Designing a nanobody against a HigA antidote protein

The target is a HigA family addiction module antidote protein from Nostocales: MIEITRTFTPDWVSPPGDTIADLLEERDWTQAQLADRLGYTEKHISLLINGKAPINEETALKLERVLGSTAAFWLSREAQYRAHLAQREEETGLSQVQ

The starting nanobody, numbered sequentially along its chain: QVQLVESGGGLVQAGGSLRLSCAASESLSSIFIVGWFRQAPGPEREFVATILISDGSTYYRNSVKGRFTISRDNAKNTVYLQMNNMKPEDTAVYYCAALQSSSSDPYGYNVYWGQGTQVTVSS

A model of the two together, with the target as the first chain:
């Protein structure tokens, strides 16, 4: 079996949703249980975990209440991920301001 | 539309200090987080520090913690990055970014970037 090895220098950044998934596993919660506690649909939780839905201030406050840490932590992770995505867009010549 | 203008970059000797400013075109009350990022020759733009506007909570990249301080002045619509005990490794173009609440998307936000300011630390 041959794998293509990527460098260990961070040329890729995981979404904040990876931390969400880790906490669910640690607590033995399902995505459905998280959705219920946050007041979101399971679809929205899946999008958050996969980095396809953004974490705004309201979501960060809910995550703080339900999963812990702080809203500032969640928003800092979101901003870091956003910076990663913006750089990737510039490298491909597809710059976009939202 | 928020416009961000960075200033305060320049040349500094190792061990020295600089203060960067990020002036916003509108009140910081519509912005919920501001961050500083930097890009040296390399694969990606690197996180430096963030500040949550509502309560002033801060987060720092580990390599700058204790040396850099992010702060805000809401009256001037400005966020600062005080950089002390600077090292050659801090040499980069520094960018500020802001996330603004969206009134039309309950899950989203708008992202704004400045054009960057060069910081060079000589050994």
């Amino acid at each position: 079996m041959i794998e293509i090895t990527r460098t260990f220098t961070p040329d890729w950044v995981s979404p904040p949703g990876d931390t969400i998934a880790d906490l669910l596993e640690e607590r033995d919660w399902t995505q459905a249980q998280l959705a219920d506690r946050l007041g979101y649909t399971e679809k929205h939780i899946s999008l958050l975990i996969n980095g396809k839905a953004p974490i705004n201030e309201e979501t960060a406050l809910k995550l703080e209440r339900v999963l812990g840490s702080t809203a500032a932590f969640w928003l800092s992770r979101e901003a870091q991920y956003r910076a990663h995505l913006a750089q990737r867009e510039e490298e491909t010549g597809l710059s976009q301001v939202q | 539309q928020v416009q961000l203008v960075e200033s305060g970059g320049g040349l500094v000797q190792a061990g020295g200090s600089l203060r960067l400013s990020c002036a916003a075109s509108e009140s910081l009350s519509s912005i919920f987080i501001v961050g500083w990022f930097r890009q040296a020759p390399g694969p990606e733009r690197e996180f430096v520090a963030t500040i949550l506007i509502s309560d002033g909570s801060t987060y720092y990249r580990n390599s700058v913690k204790g040396r850099f301080t992010i702060s805000r002045d809401n009256a001037k619509n400005t966020v600062y990055l005080q950089m002390n005990n600077m090292k050659p490794e801090d040499t980069a173009v520094y960018y500020c970014a802001a996330l603004q609440s969206s009134s039309s998307d309950p899950y989203g936000y708008n992202v704004y970037w400045g054009q960057g300011t060069q910081v060079t630390v000589s050994s």

Every structure and binding outcome here is computed, and nothing has been measured.

Step 1. The starting nanobody is the first parent, and its L52, in CDR2, rests against the target's A72. What does the mutation L52->F do?

Prediction: It is expected to enhance affinity, and the variant becomes the parent. F52 keeps A72 and also reaches the target's E57, A71 and L75. The broad ring probably covers more of this largely nonpolar helical surface than leucine can.

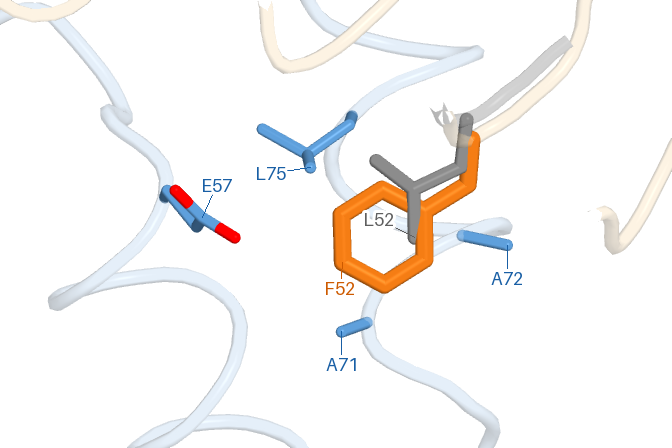
L52->F beside target E57, A71, A72 and L75, with the old side chain gray, the new one orange and target residues blue. In every panel, a dashed line is a polar contact in that particular model; the text follows the consensus of the predictions, so the two can differ.

Step 2. L99, in the nanobody's CDR3, only grazes the target's E78. What follows from L99->S?

Prediction: A large drop in affinity is expected, so the parent stays. The variant cannot be placed reliably on the target. So faint a contact hardly explains this; leucine may instead help support the nanobody's own loop.

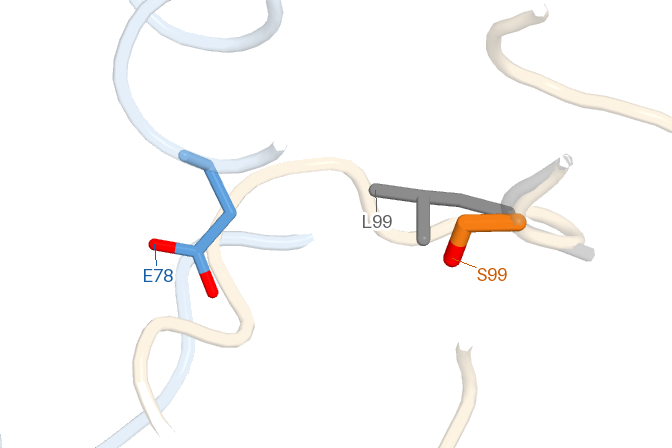
L99->S, overlaid on the parent's pose, near target E78.

Step 3. Y109, in CDR3, lies against the target's P54, I55, N56 and E78 and hydrogen-bonds to E78. F52 covers the target's E57, A71, A72 and L75. How does F52->I + Y109->L fare?

Prediction: The pair is expected to reduce affinity sharply and is discarded. No dependable binding arrangement emerges. Two well-connected aromatic rings go at once, and this step cannot divide the blame between them.

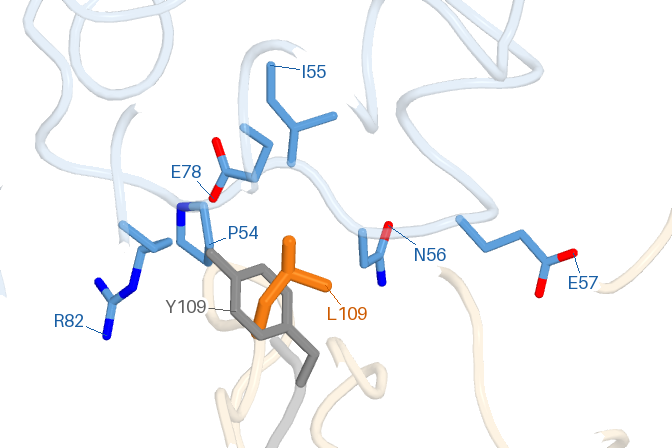
Y109->L, overlaid on the parent's pose, among target P54, I55, N56, E57, E78 and R82.

Step 4. In CDR1, F32 contacts the target's N56, E57 and L75, while Y107 in CDR3 meets the target's Y40 and H44. What comes of F32->N + Y107->S?

Prediction: Expected affinity falls steeply, and the parent is unchanged. The modelled complex becomes uncertain. Small polar side chains presumably cover less surface than the rings they replace, though either mutation could be responsible.

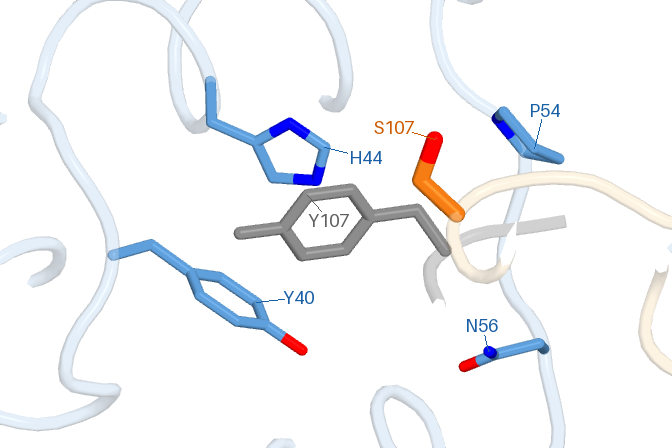
Y107->S, overlaid on the parent's pose, near target Y40, H44, P54 and N56.

Step 5. The backbone of P106, in CDR3, hydrogen-bonds to the target's N56, which F32 also touches along with E57 and L75. What is the effect of F32->K + P106->Y?

Prediction: These mutations are expected to reduce affinity greatly, and neither is kept. There is no trustworthy pose to inspect. Lysine might seem to suit the acidic E57, but any such attraction evidently fails to offset losing the ring, altering the loop, or both.

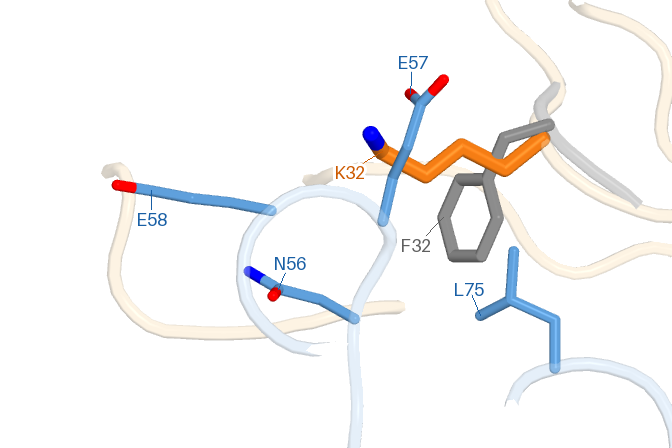
F32->K, overlaid on the parent's pose, near target N56, E57, E58 and L75.

Step 6. The parent's Y109 spans the target's P54, I55, N56 and E78. What does Y109->L do alone?

Prediction: By itself it is expected to reduce affinity severely, so tyrosine stays. The nanobody's placement is unresolved. Leucine lacks both the flat ring and the hydroxyl that can bond to E78, and it may fit this site poorly. This mutation would be enough to account for step 3.

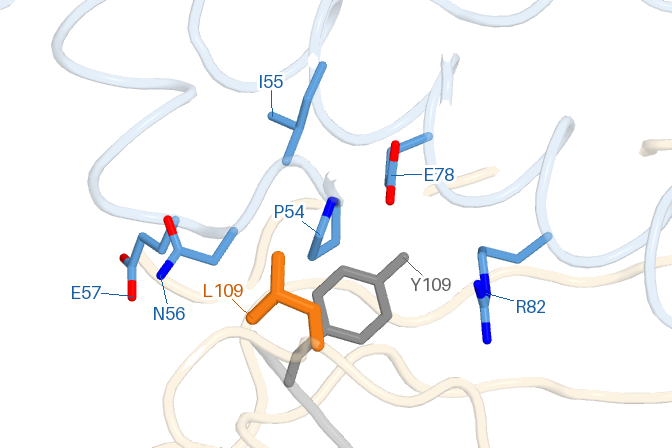
Y109->L, overlaid on the parent's pose, with target P54, I55, N56, E57, E78 and R82.

Step 7. F32 sits against the target's N56, E57 and L75. How does F32->L, which keeps the side chain hydrophobic, compare with the parent?

Prediction: Much weaker binding is expected, and F32 is retained. The variant finds no convincing position on the target. Hydrophobicity alone seems insufficient here, and the ring's size or flatness probably matters, which also fits steps 4 and 5.

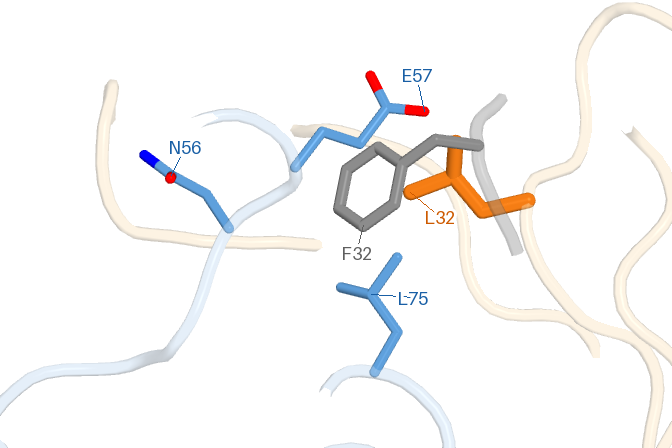
F32->L beside target N56, E57 and L75.

Step 8. P106 bonds through its backbone to the target's N56, and Y107 leans on the target's Y40 and H44. What happens with P106->E + Y107->D?

Prediction: The pair is expected to reduce affinity substantially and is set aside. Neither new residue holds a lasting contact, and the nanobody shifts. Its F47 picks up the target's W12, but F37 loses A79, F52 loses A71, and the backbone of R45 loses its hydrogen bond to Q87. Besides removing a ring, the mutations add negative charge near an already acidic stretch of the target, which may repel the loop.

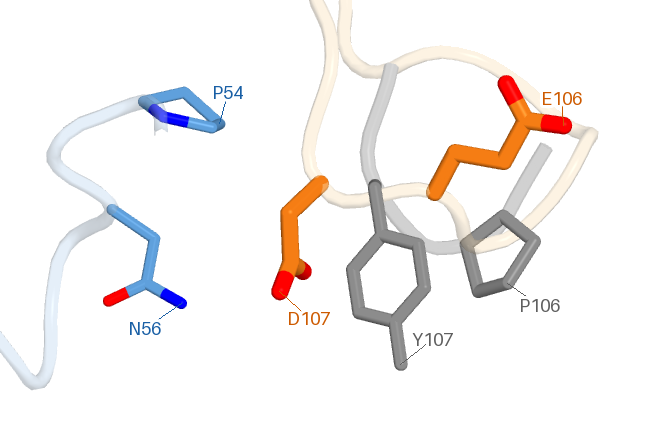
P106->E + Y107->D near target P54 and N56, with the parent overlaid on the variant's pose.

Step 9. F52 touches the target's E57, A71, A72 and L75. What is the result of F52->I with no other mutation?

Prediction: A heavy loss of affinity is expected, so the parent stands. No reliable complex is obtained. Isoleucine, like the original leucine, probably cannot cover what the ring covers, and its branch near the backbone may add a steric cost. Each mutation of step 3 is thus unfavorable separately.

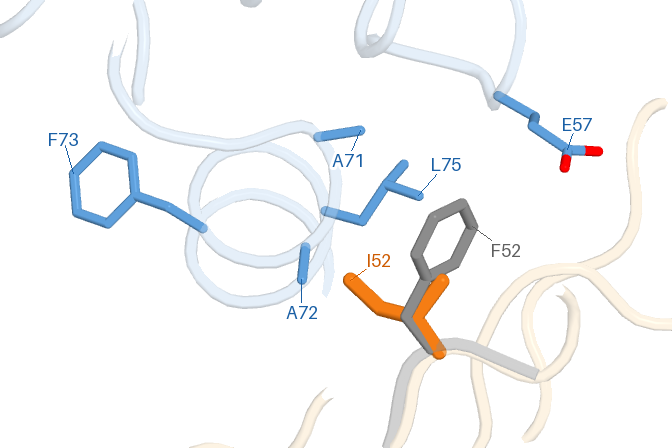
F52->I, overlaid on the parent's pose, among target E57, A71, A72, F73 and L75.

Step 10. T50, in CDR2, nestles against the target's S76 and hydrogen-bonds to it. Y107 contacts the target's Y40 and H44. What does T50->Y + Y107->I bring?

Prediction: Together they are expected to reduce affinity by a wide margin, and both are dropped. The binding mode is left in doubt. Tyrosine may be too bulky for the space beside S76, or isoleucine may be a poor partner for the target's rings; the two effects are not separated.

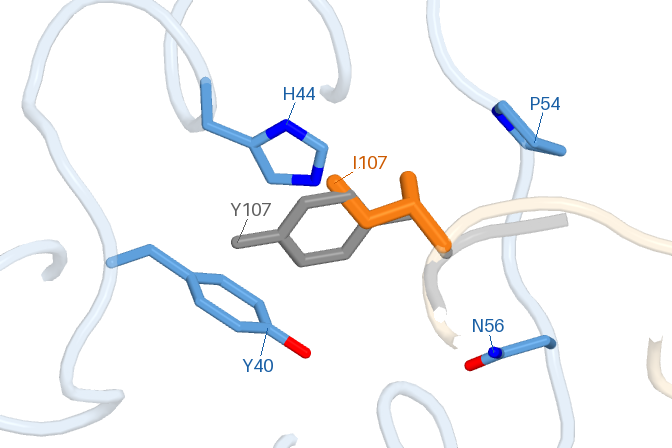
Y107->I, overlaid on the parent's pose, near target Y40, H44, P54 and N56.

Step 11. G108, in CDR3, just brushes the target's P54 and N56. Its neighbor Y109 contacts those residues and the target's I55, and hydrogen-bonds to E78. How does G108->L + Y109->F turn out?

Prediction: Affinity is expected to be far lower, and the parent remains. The variant has no well-defined pose. Phenylalanine keeps the ring but loses the hydroxyl, while leucine may crowd the loop, so this does not show that the hydrogen bond is essential.

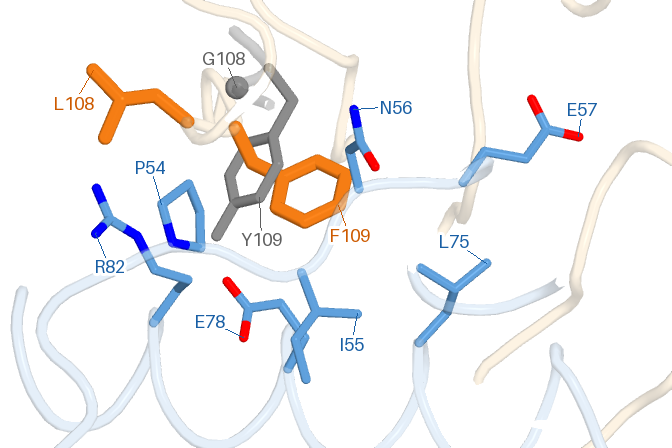
G108->L + Y109->F, overlaid on the parent's pose, with target P54, I55, N56, E57, L75, E78 and R82.

Step 12. S54, in CDR2, makes only a glancing contact with the target's E57. What does S54->R change?

Prediction: This mutation is expected to enhance affinity greatly, and it gives the new parent. R54 forms a salt bridge with E57. Arginine's length and positive charge probably let it engage a carboxylate that serine could scarcely reach, with the nearby rings of F32 and F52 retained.

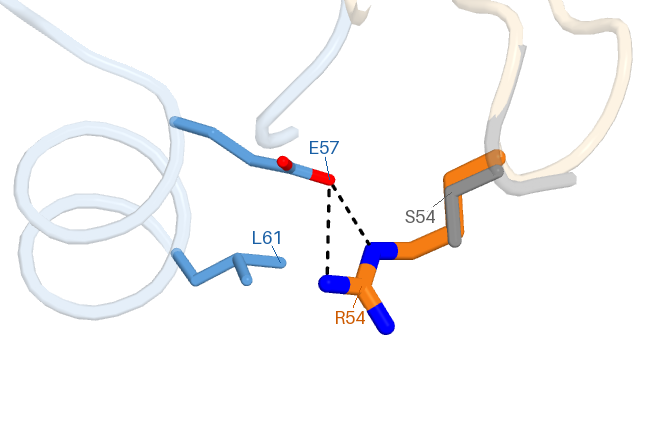
S54->R beside target E57 and L61.

Step 13. Y59, in CDR2, lies along the target's A72, F73 and S76 and hydrogen-bonds to T70. F32 still meets the target's N56, E57 and L75. What about F32->V + Y59->W?

Prediction: The combination is expected to reduce affinity markedly and is not carried forward. Its pose is too uncertain to interpret. Since leucine at 32 was already unfavorable, the smaller valine is a plausible cause, which leaves the effect of tryptophan at 59 unknown.

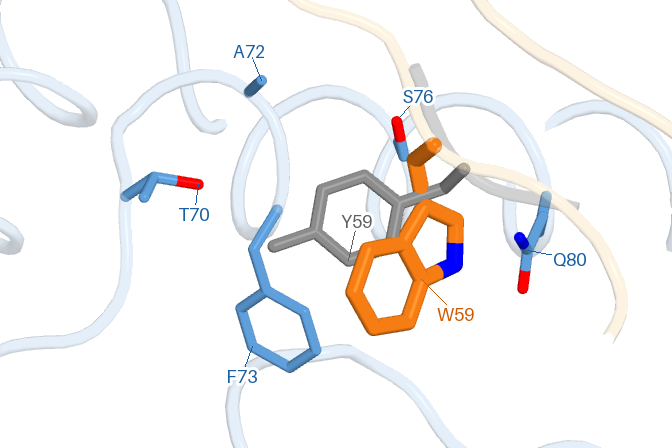
Y59->W near target T70, A72, F73, S76 and Q80.

Step 14. I33, in CDR1, contacts the target's L75, whereas T58, in CDR2, has no persistent contact with the target. What is the outcome of I33->L + T58->S?

Prediction: The pair is expected to enhance affinity, and both mutations enter the parent. L33 still meets L75, S58 stays clear of the target, and a hydrogen bond from Y109 to the target's R82 disappears. These contacts do not explain the gain. A subtly better fit is possible, but neither mutation can be credited alone.

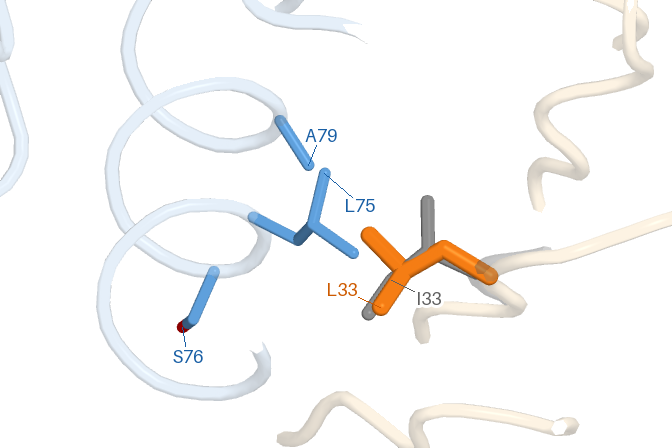
I33->L beside target L75, S76 and A79.

Step 15. P106 has its backbone bond to the target's N56, and Y109 contacts the target's P54, I55, N56 and E78, hydrogen-bonding to the last. Where does P106->H + Y109->I leave the design?

Prediction: Affinity is expected to stay about the same, so the parent is kept. H106 preserves the backbone bond and adds a hydrogen bond to the target's E58. I109 touches P54, N56 and R82 but gives up I55 and E78. Elsewhere, the nanobody's L99, V111 and W113 gain contacts with the target's A79, R82 and A86, respectively.

These gains may offset the lost tyrosine. The contrast with Y109->L could reflect isoleucine's shape, help from H106 or the improved parent, so tyrosine appears useful without being indispensable.

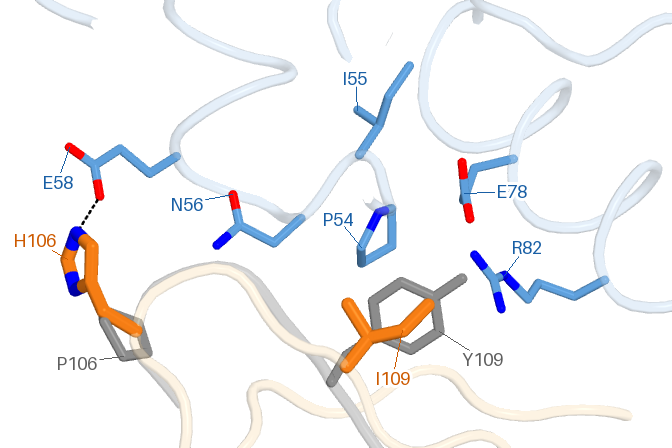
P106->H + Y109->I among target P54, I55, N56, E58, E78 and R82.

Step 16. F52 now touches the target's L61 as well as E57, A71, A72 and L75, while S58 makes no regular contact. What does F52->I + S58->T do to this parent?

Prediction: A major reduction in affinity is expected, and the variant is left behind. It cannot be positioned with any certainty. As in step 9, losing the ring at 52 is the likely cause, even with R54 present, although restoring threonine may contribute.

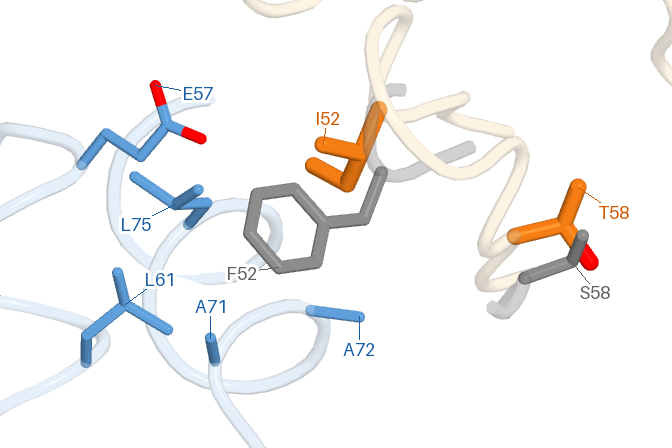
F52->I + S58->T with target E57, L61, A71, A72 and L75.

Step 17. Y59 covers the target's A72, F73 and S76 and bonds to T70. How does Y59->R perform?

Prediction: It is expected to reduce affinity drastically, so Y59 stays. No credible arrangement of the complex results. None of tyrosine's partners is acidic, so arginine would probably bring an unpaired charge onto a mostly nonpolar patch.

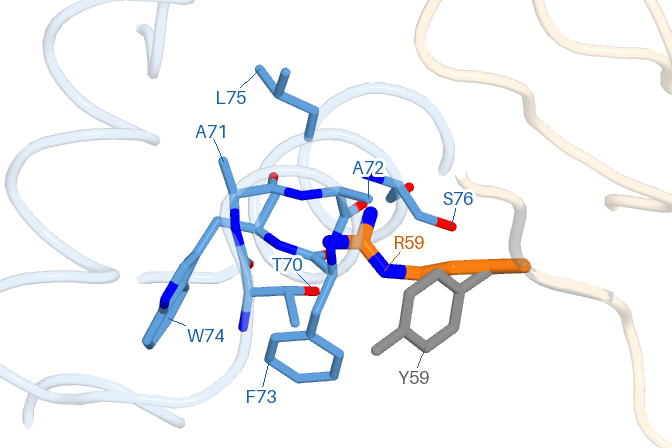
Y59->R, overlaid on the parent's pose, near target T70, A71, A72, F73, W74, L75 and S76.

Step 18. G108 lightly skims the target's P54 and N56. What follows from G108->N?

Prediction: Little change in affinity is expected, and the parent keeps glycine. N108 makes fuller contact with P54, to no evident benefit. The position apparently has room for a modest polar side chain, perhaps because asparagine accepts some of the backbone shapes that glycine does.

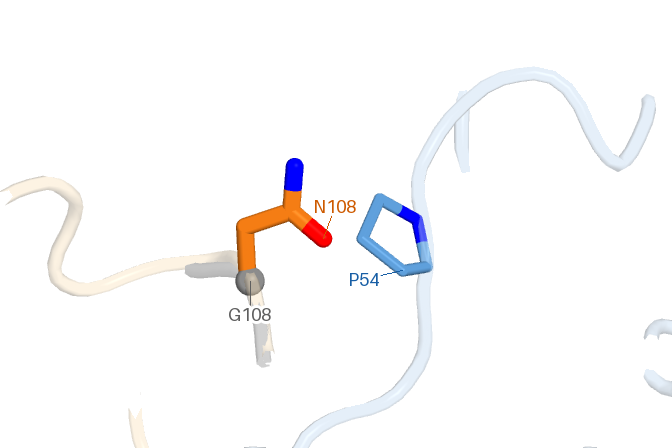
G108->N beside target P54.

Step 19. Y59 offers its ring to the target's A72, F73 and S76, and a hydrogen bond to T70. What does Y59->M do?

Prediction: Expected affinity is essentially unchanged, and the parent is retained. M59 keeps the contacts with A72, F73 and S76 but lacks the bond to T70. Read with step 17, this suggests that uncharged, hydrophobic coverage matters more here than the ring or its hydroxyl.

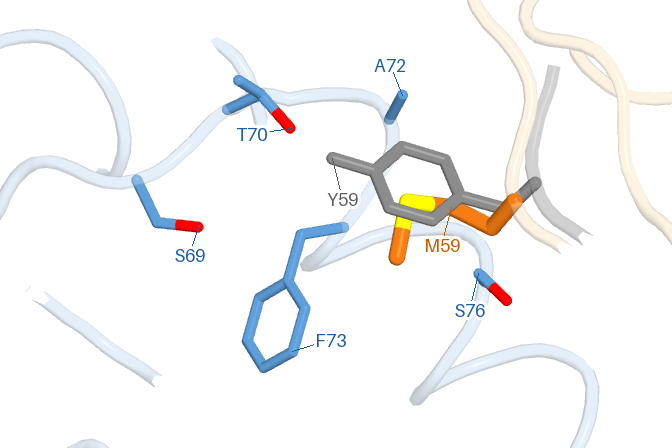
Y59->M near target S69, T70, A72, F73 and S76.

The best design is the parent from step 14, carrying I33->L + L52->F + S54->R + T58->S. Its modelled interface is confident, and its affinity is expected to be far higher than the starting nanobody's.

Its sequence is: QVQLVESGGGLVQAGGSLRLSCAASESLSSIFLVGWFRQAPGPEREFVATIFIRDGSSYYRNSVKGRFTISRDNAKNTVYLQMNNMKPEDTAVYYCAALQSSSSDPYGYNVYWGQGTQVTVSS

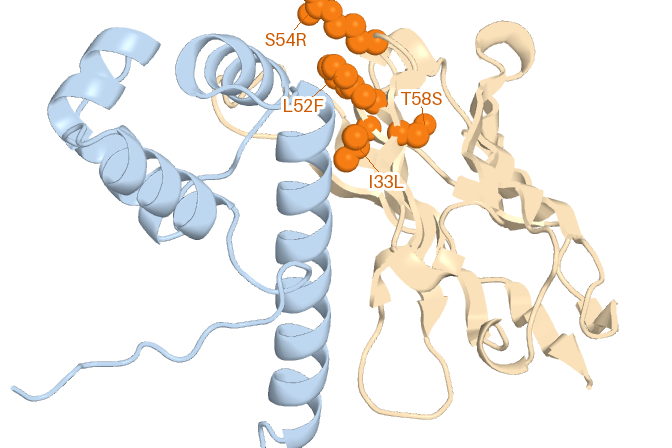
The whole final complex, with the target pale blue, the nanobody pale orange and the side chains that differ from the start as orange spheres.

For this target, the predictions favor phenylalanines at nanobody positions 32 and 52, both meeting the target's E57 and L75, with L33 alongside. They favor arginine at 54, which forms a salt bridge with the target's E57 when introduced, although its contact in the final model is with L61. Position 59 suits an uncharged, hydrophobic side chain, tyrosine or methionine, over the target's A72 and F73.

In CDR3, the predictions favor keeping L99, the backbone bond from 106 to the target's N56, and Y109 between the target's P54 and E78, with H106 and I109 together a comparable alternative. T50 and Y107 are reasonable to keep, though neither was changed alone. The framework's F37, P43, R45, F47 and W113, never mutated, extend the interface along the target's helix from A79 to Q87.

The predictions weigh against leucine at 32 or 109, isoleucine at 52, arginine at 59, serine at 99 and an acidic pair at 106 and 107. Overall, they favor broad rings on the main contact patches and positive charge where an acidic partner is within reach.